# Mutating a minibinder against the THUMP domain of methyltransferase K/L

The target was the THUMP domain of ribosomal RNA large subunit methyltransferase K/L from Pasteurella multocida.

Target sequence: TQYRVLLWTRLASRILLPIVTCKVYSDLDLYSAVVGQNWLDYFDEKAHFMVDFNGTNREIRHTQFGAMRVKDGIVDYFERVGKPRPNVDKSQPDIRIHAYLNREELVISLDL

Starting minibinder: HSRREELLRLIEEVEEEKSRYIQEIYNLKNILMKDGHKLSEEEILAIKIRIGELDEKVDALEARLRALEEELAQQ

In silico complex, binder last:
Amino acid sequence: TQYRVLLWTRLASRILLPIVTCKVYSDLDLYSAVVGQNWLDYFDEKAHFMVDFNGTNREIRHTQFGAMRVKDGIVDYFERVGKPRPNVDKSQPDIRIHAYLNREELVISLDL
Amino acid sequence: HSRREELLRLIEEVEEEKSRYIQEIYNLKNILMKDGHKLSEEEILAIKIRIGELDEKVDALEARLRALEEELAQQ
Repeated sequence: TQYRVLLWTRLASRILLPIVTCKVYSDLDLYSAVVGQNWLDYFDEKAHFMVDFNGTNREIRHTQFGAMRVKDGIVDYFERVGKPRPNVDKSQPDIRIHAYLNREELVISLDL
Repeated sequence: HSRREELLRLIEEVEEEKSRYIQEIYNLKNILMKDGHKLSEEEILAIKIRIGELDEKVDALEARLRALEEELAQQ
């Protein structure tokens, strides 16, 4: 399960720490799942982050759109808790967020 | 230059156009989500129609990208 996933990820030079697993039937569902997560458990507003979104469904038709929703949800979380907005940076991110959508199943992970 | 270089340039151009349409879709959906309660039924319908038009444009560009990428693989 989680241990086996971490083992295989390490052998492929990649470590994924799952943070969110939920069902997504709309882009509001996607946004709500992201903004409702306690992102300060993982990084603070000074960290640069990027989002890599993979997969689509009938409601989230484009990975770029999904990535923007995840980015906005994270940023809005920080604003909601009274912190500055963290910077999005694809070139030299401190934190990499991996999102995978298959049909209605969404898994968001921290890519170590 | 070579056909490979031309294909790579075309792919980049199509991807940039696709990205602009997706950004417009995103902006329009944000209007519905954040300000939809302030809009008339007619305004909401117009936005939804525009989103549908943009989705069709993106679909066409994705088909073109697949064709360009297939040709590139043959170079």

Every structure and binding outcome described here was predicted by computer rather than measured.

## I22L/Y26I

The first mutant, I22L/Y26I, was predicted to bind more weakly than the starting design, which served as the initial template. Both positions lay in the binder's first helix. I22 had rested against the target's H62, Q64 and F65, and leucine kept H62 and Q64 but traded F65 for M68. The binder's Y26 had lain across the target's F65, M68, R69 and D72, hydrogen bonding to D72 and the backbone of M68. Isoleucine, shorter and without a hydroxyl, reached only F65 and M68.

The binder's S19 also lost its hydrogen bond to the target's Q64, and new ones from binder K18 to Q64 and binder E62 to H62 did not compensate. Losing the tyrosine was a plausible cause, although the paired mutations could not be judged separately. Neither was kept.

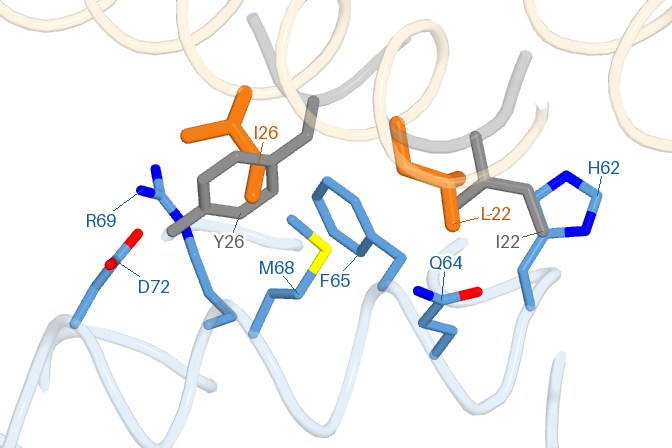
I22L/Y26I beside target H62, Q64, F65, M68, R69 and D72, with old side chains in gray, new ones in orange and target residues in blue. Dashes in these pictures mark polar contacts in a single prediction; a bond that most other predictions lack is treated as absent in the text.

## I22H/I25T

With I22H/I25T, the binder was expected to engage the target far less readily, and it could no longer be placed with any certainty. In the template, both of these first-helix isoleucines touched the target's F65. Making them more polar probably removed a greasy surface suited to that aromatic ring, though there were no reliable new contacts to confirm it. The template stayed unchanged.

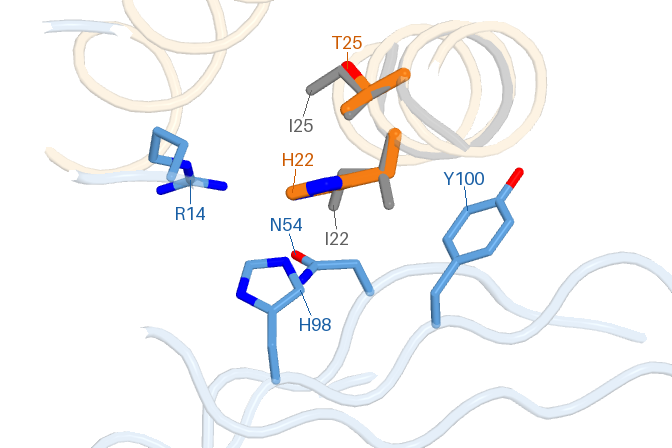
I22H/I25T with the old binder overlaid on the new pose, showing target R14, N54, H98 and Y100.

## V58Q

Once V58Q was introduced, the binder held the target far more loosely in the prediction. V58, in the second helix, had sat against the target's H62, whereas the mutant had no dependable binding position. Glutamine is longer and more polar than valine, and it may have been hard to accommodate so near the histidine. The mutation was dropped.

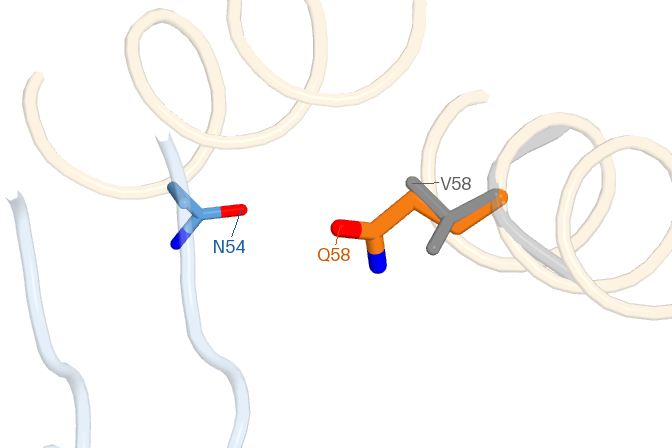
V58Q and target N54, with the old binder superimposed on the new pose.

## D55Y

On this prediction, D55Y made binding much weaker. D55, also in the second helix, had nestled against the target's R61, forming a salt bridge with it and a hydrogen bond with neighboring H62. Tyrosine replaced a compact negative group with a bulky neutral ring, which presumably suited this basic loop poorly. No trustworthy complex emerged, and the aspartate stayed.

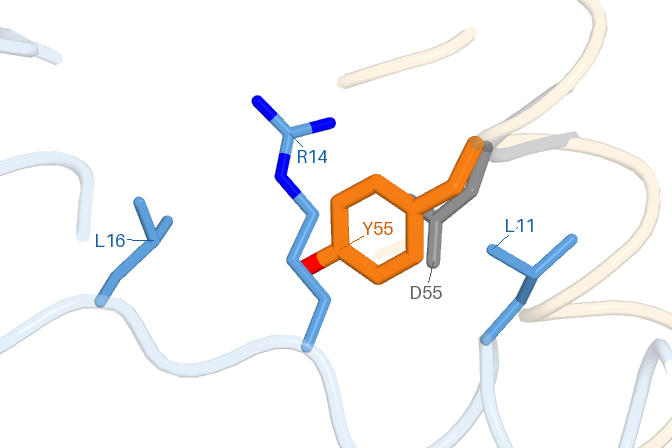
D55Y near target L11, R14 and L16, with the old binder laid over the new pose.

## Q23F/D55L

Carrying Q23F/D55L, the binder was predicted to bind far less readily, and its placement was uncertain. Q23, in the first helix, had only grazed the target's Q64 and M68. Leucine at binder position 55 was close to aspartate in size but could offer neither the salt bridge to R61 nor the hydrogen bond to H62. That loss seemed the likelier cause, although the new phenylalanine could have contributed. Both mutations were discarded.

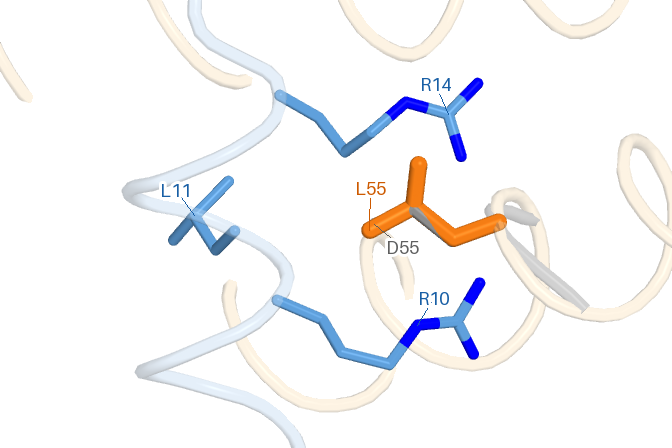
D55L with target R10, L11 and R14, the old binder overlaid on the new pose.

## D55K

With D55K in place, the modelled binder gripped the target far more loosely and had no convincing docking position. Lysine put a positive charge where aspartate had paired with the target's positive R61, probably turning attraction into repulsion. Aromatic, aliphatic and basic replacements had now all appeared in much poorer mutants, which pointed to the missing carboxylate as the common problem. The template kept D55.

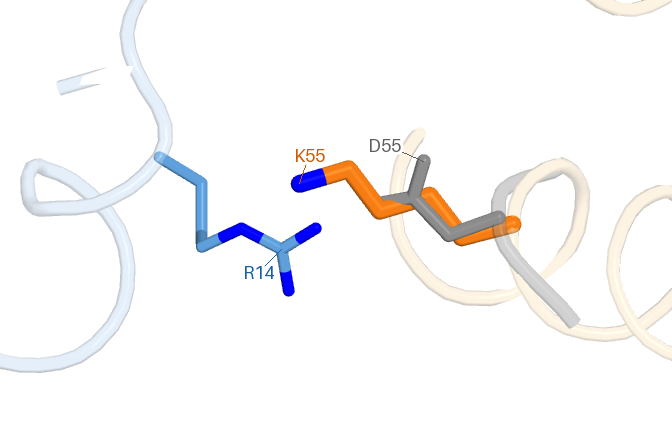
D55K and target R14, with the old binder aligned to the new pose.

## Q23E/N27D

By the prediction, Q23E/N27D left binding about the same. Both first-helix positions were peripheral. Glutamate at 23 still brushed the target's Q64, though no longer M68, and binder position 27 made no lasting contact as either asparagine or aspartate.

Elsewhere, the binder's M33 gained contact with the target's D27. The contacts of binder I25 with target F65 and binder Y26 with target D72 were reduced, and D55 lost its hydrogen bond to the target's H62. The added acids seemed tolerable at the edge of the interface, but they brought no gain and were not carried forward.

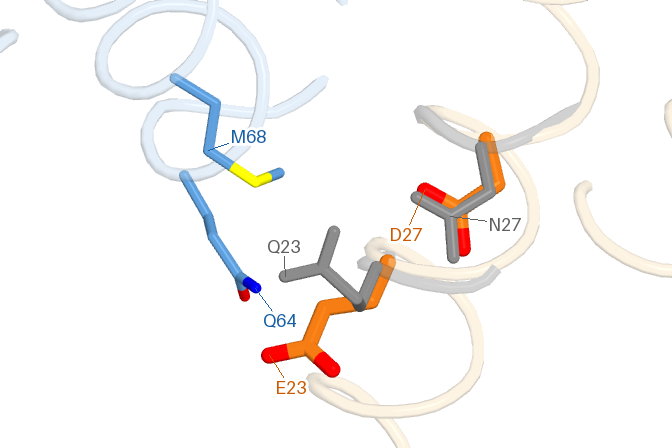
Q23E/N27D alongside target Q64 and M68.

## D59Q

Given D59Q, the binder was computed to bind the target much less readily. D59 sat a turn beyond D55 in the second helix and had formed its own salt bridge with the target's R61. Glutamine can hydrogen bond but carries no charge, and the mutant could not be reliably positioned. This suggested that R61 needed both acids around it, so the template was left alone.

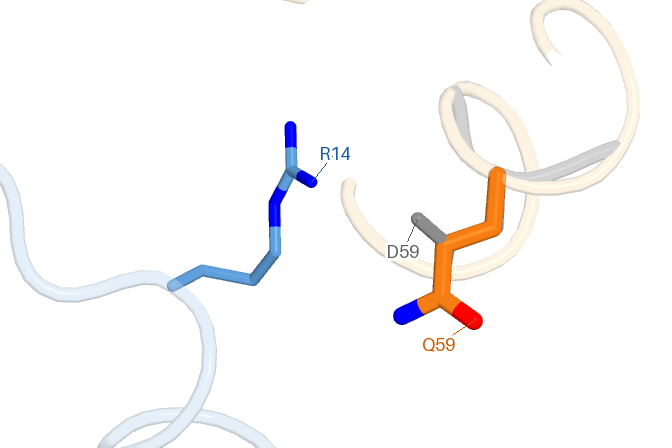
D59Q near target R14, with the old binder superimposed on the new pose.

## K29H

Once K29H was made, the binder was predicted to hold the target more tightly. Lysine at this first-helix position had leaned on the target's F65, and histidine did the same. A flat, mostly neutral ring may have been a better partner for phenylalanine than a flexible charged chain. Meanwhile, the binder's M33 picked up the target's D27, and Y26 gave up its hydrogen bond to the backbone of target M68, so the contacts alone did not settle the reason. K29H became the new template.

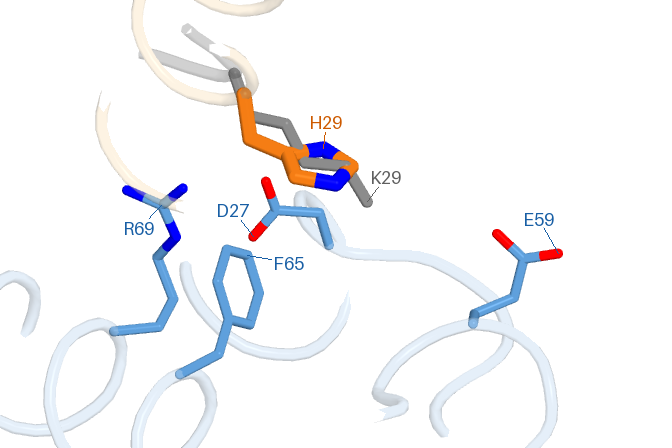
K29H among target D27, E59, F65 and R69.

## D55Q

On this prediction, D55Q made binding far weaker than in the K29H template. Glutamine still lay against the target's R61 and still hydrogen bonded to H62, but the salt bridge was gone. The binder's Y26 and M33 also lost close packing with the target's D72 and D27, respectively, while binder E62 gained a hydrogen bond to H62.

Because the other contacts of position 55 survived, this mutant gave the clearest sign that the negative charge itself mattered. The mutation was not kept.

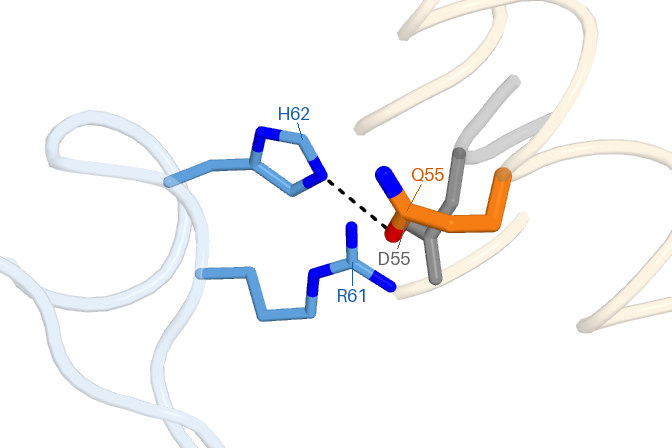
D55Q next to target R61 and H62.

## V58A

With V58A, the binder was expected to bind the target more readily. Valine had pressed against the target's H62, whereas alanine hardly reached it, so the gain came with less contact. Taken with V58Q, this suggested that space was limited here. A small side chain may have let the target's loop settle against the second helix, and alanine also favors helices more than valine does. V58A joined K29H in the template.

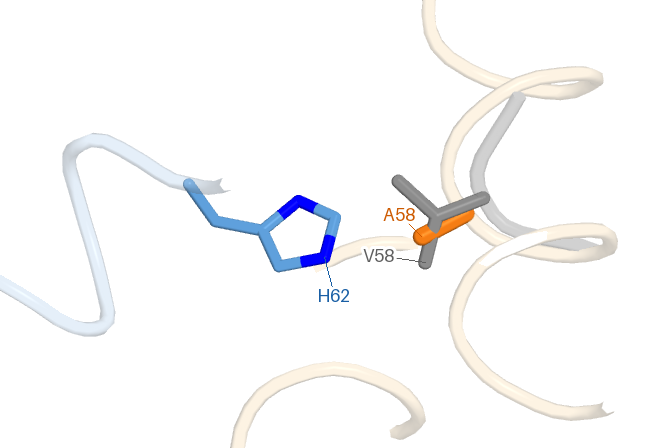
V58A beside target H62.

## L10M

After L10M was introduced, the modelled binder held the target more loosely. Neither leucine nor methionine at this site early in the first helix made sustained contact with the target. Far along the helix, M33 lost touch with the target's D27 and L28. A change in the binder's own packing was possible, but the contacts did not explain such a distant effect. L10 was retained.

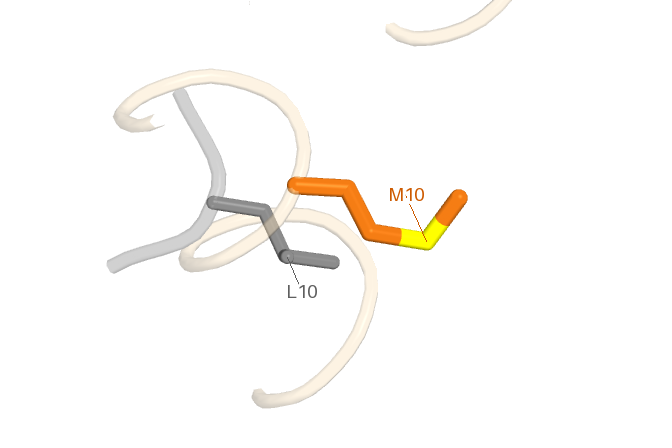
L10M on the binder, with no target residue near enough to be drawn.

## L8M/K34R

According to the prediction, L8M/K34R made binding stronger. Both positions were in the first helix, and position 8 had no persistent target contact before or after. K34 had none either, but arginine formed a salt bridge with the target's D76, while also coming close to the like-charged target R69.

Arginine's long reach and broad charged tip probably gained more from D76 than they cost near R69. That made K34R the likelier contributor, though it was never tested without L8M. Both mutations entered the template.

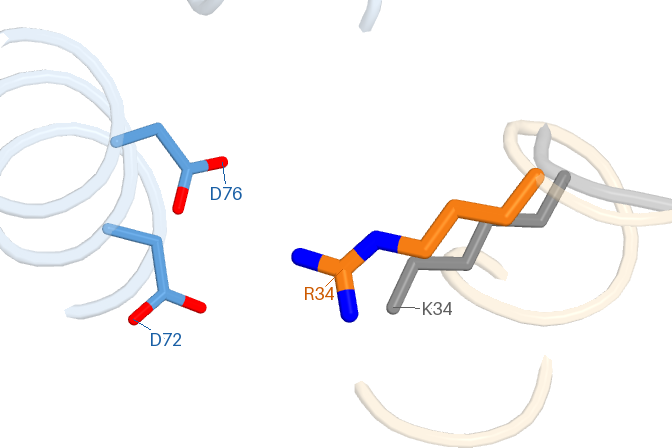
K34R with target D72 and D76.

## I22M

Bearing I22M, the binder was predicted to bind far less readily. Methionine touched the target's H62, Q64 and F65, just as isoleucine had, but its neighbors on the binder suffered. S19 lost its hydrogen bond to Q64, and I25 lost contact with F65. The binder's R34 also moved clear of the target's R69, which did not rescue the mutant. Isoleucine's stiff, branched shape may have supported the surrounding contacts in a way that flexible methionine could not. I22 stayed.

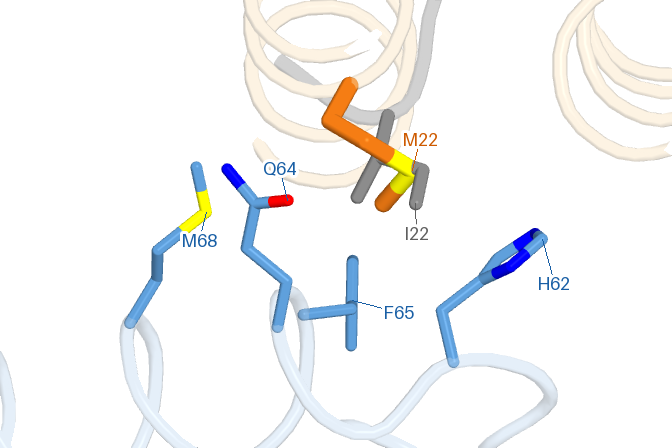
I22M among target H62, Q64, F65 and M68.

## L8M/K29H/K34R/V58A

The best design overall combined L8M/K29H/K34R/V58A. It was predicted to bind far better than the starting design, and its interface was modelled with confidence.

Final sequence: HSRREELMRLIEEVEEEKSRYIQEIYNLHNILMRDGHKLSEEEILAIKIRIGELDEKADALEARLRALEEELAQQ

In this complex, the binder's Y26 again hydrogen bonded to the backbone of the target's M68, as well as to R69 and D72. The binder's M33 lay against the target's D27, L28, Y31 and R69.

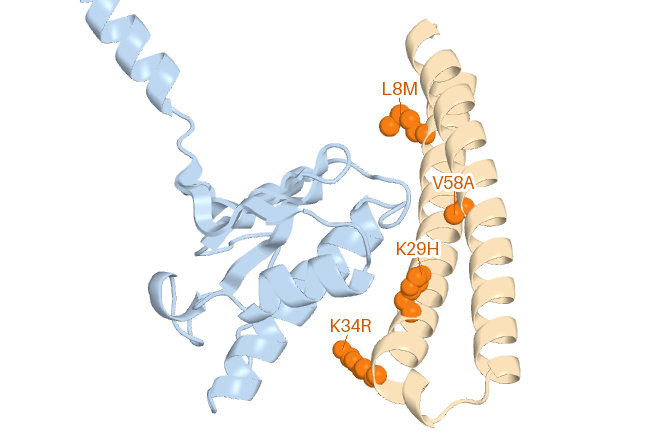
The whole final complex, with the target in pale blue, the binder in pale orange and the L8M/K29H/K34R/V58A side chains as orange spheres.

## What this target wanted from a binder

On the binder's first helix, the predictions favored hydrophobic and ring-shaped side chains around the target's F65: isoleucines at 22 and 25, histidine at 29, and a tyrosine at 26 that could both pack and hydrogen bond. M33 extended that surface, while the binder's polar S19 and N30 bonded to the target's Q64 and R69, respectively. Arginine at 34, introduced together with M8, reached the target's D76.

On the second helix, they favored aspartates at both 55 and 59 to pair with the target's R61, and a small alanine at 58 beside the target's H62. They argued against removing either negative charge, putting a longer polar residue at 58, or assuming that one hydrophobic side chain could stand in for another, whether at interface position 22 or away from the target at position 10.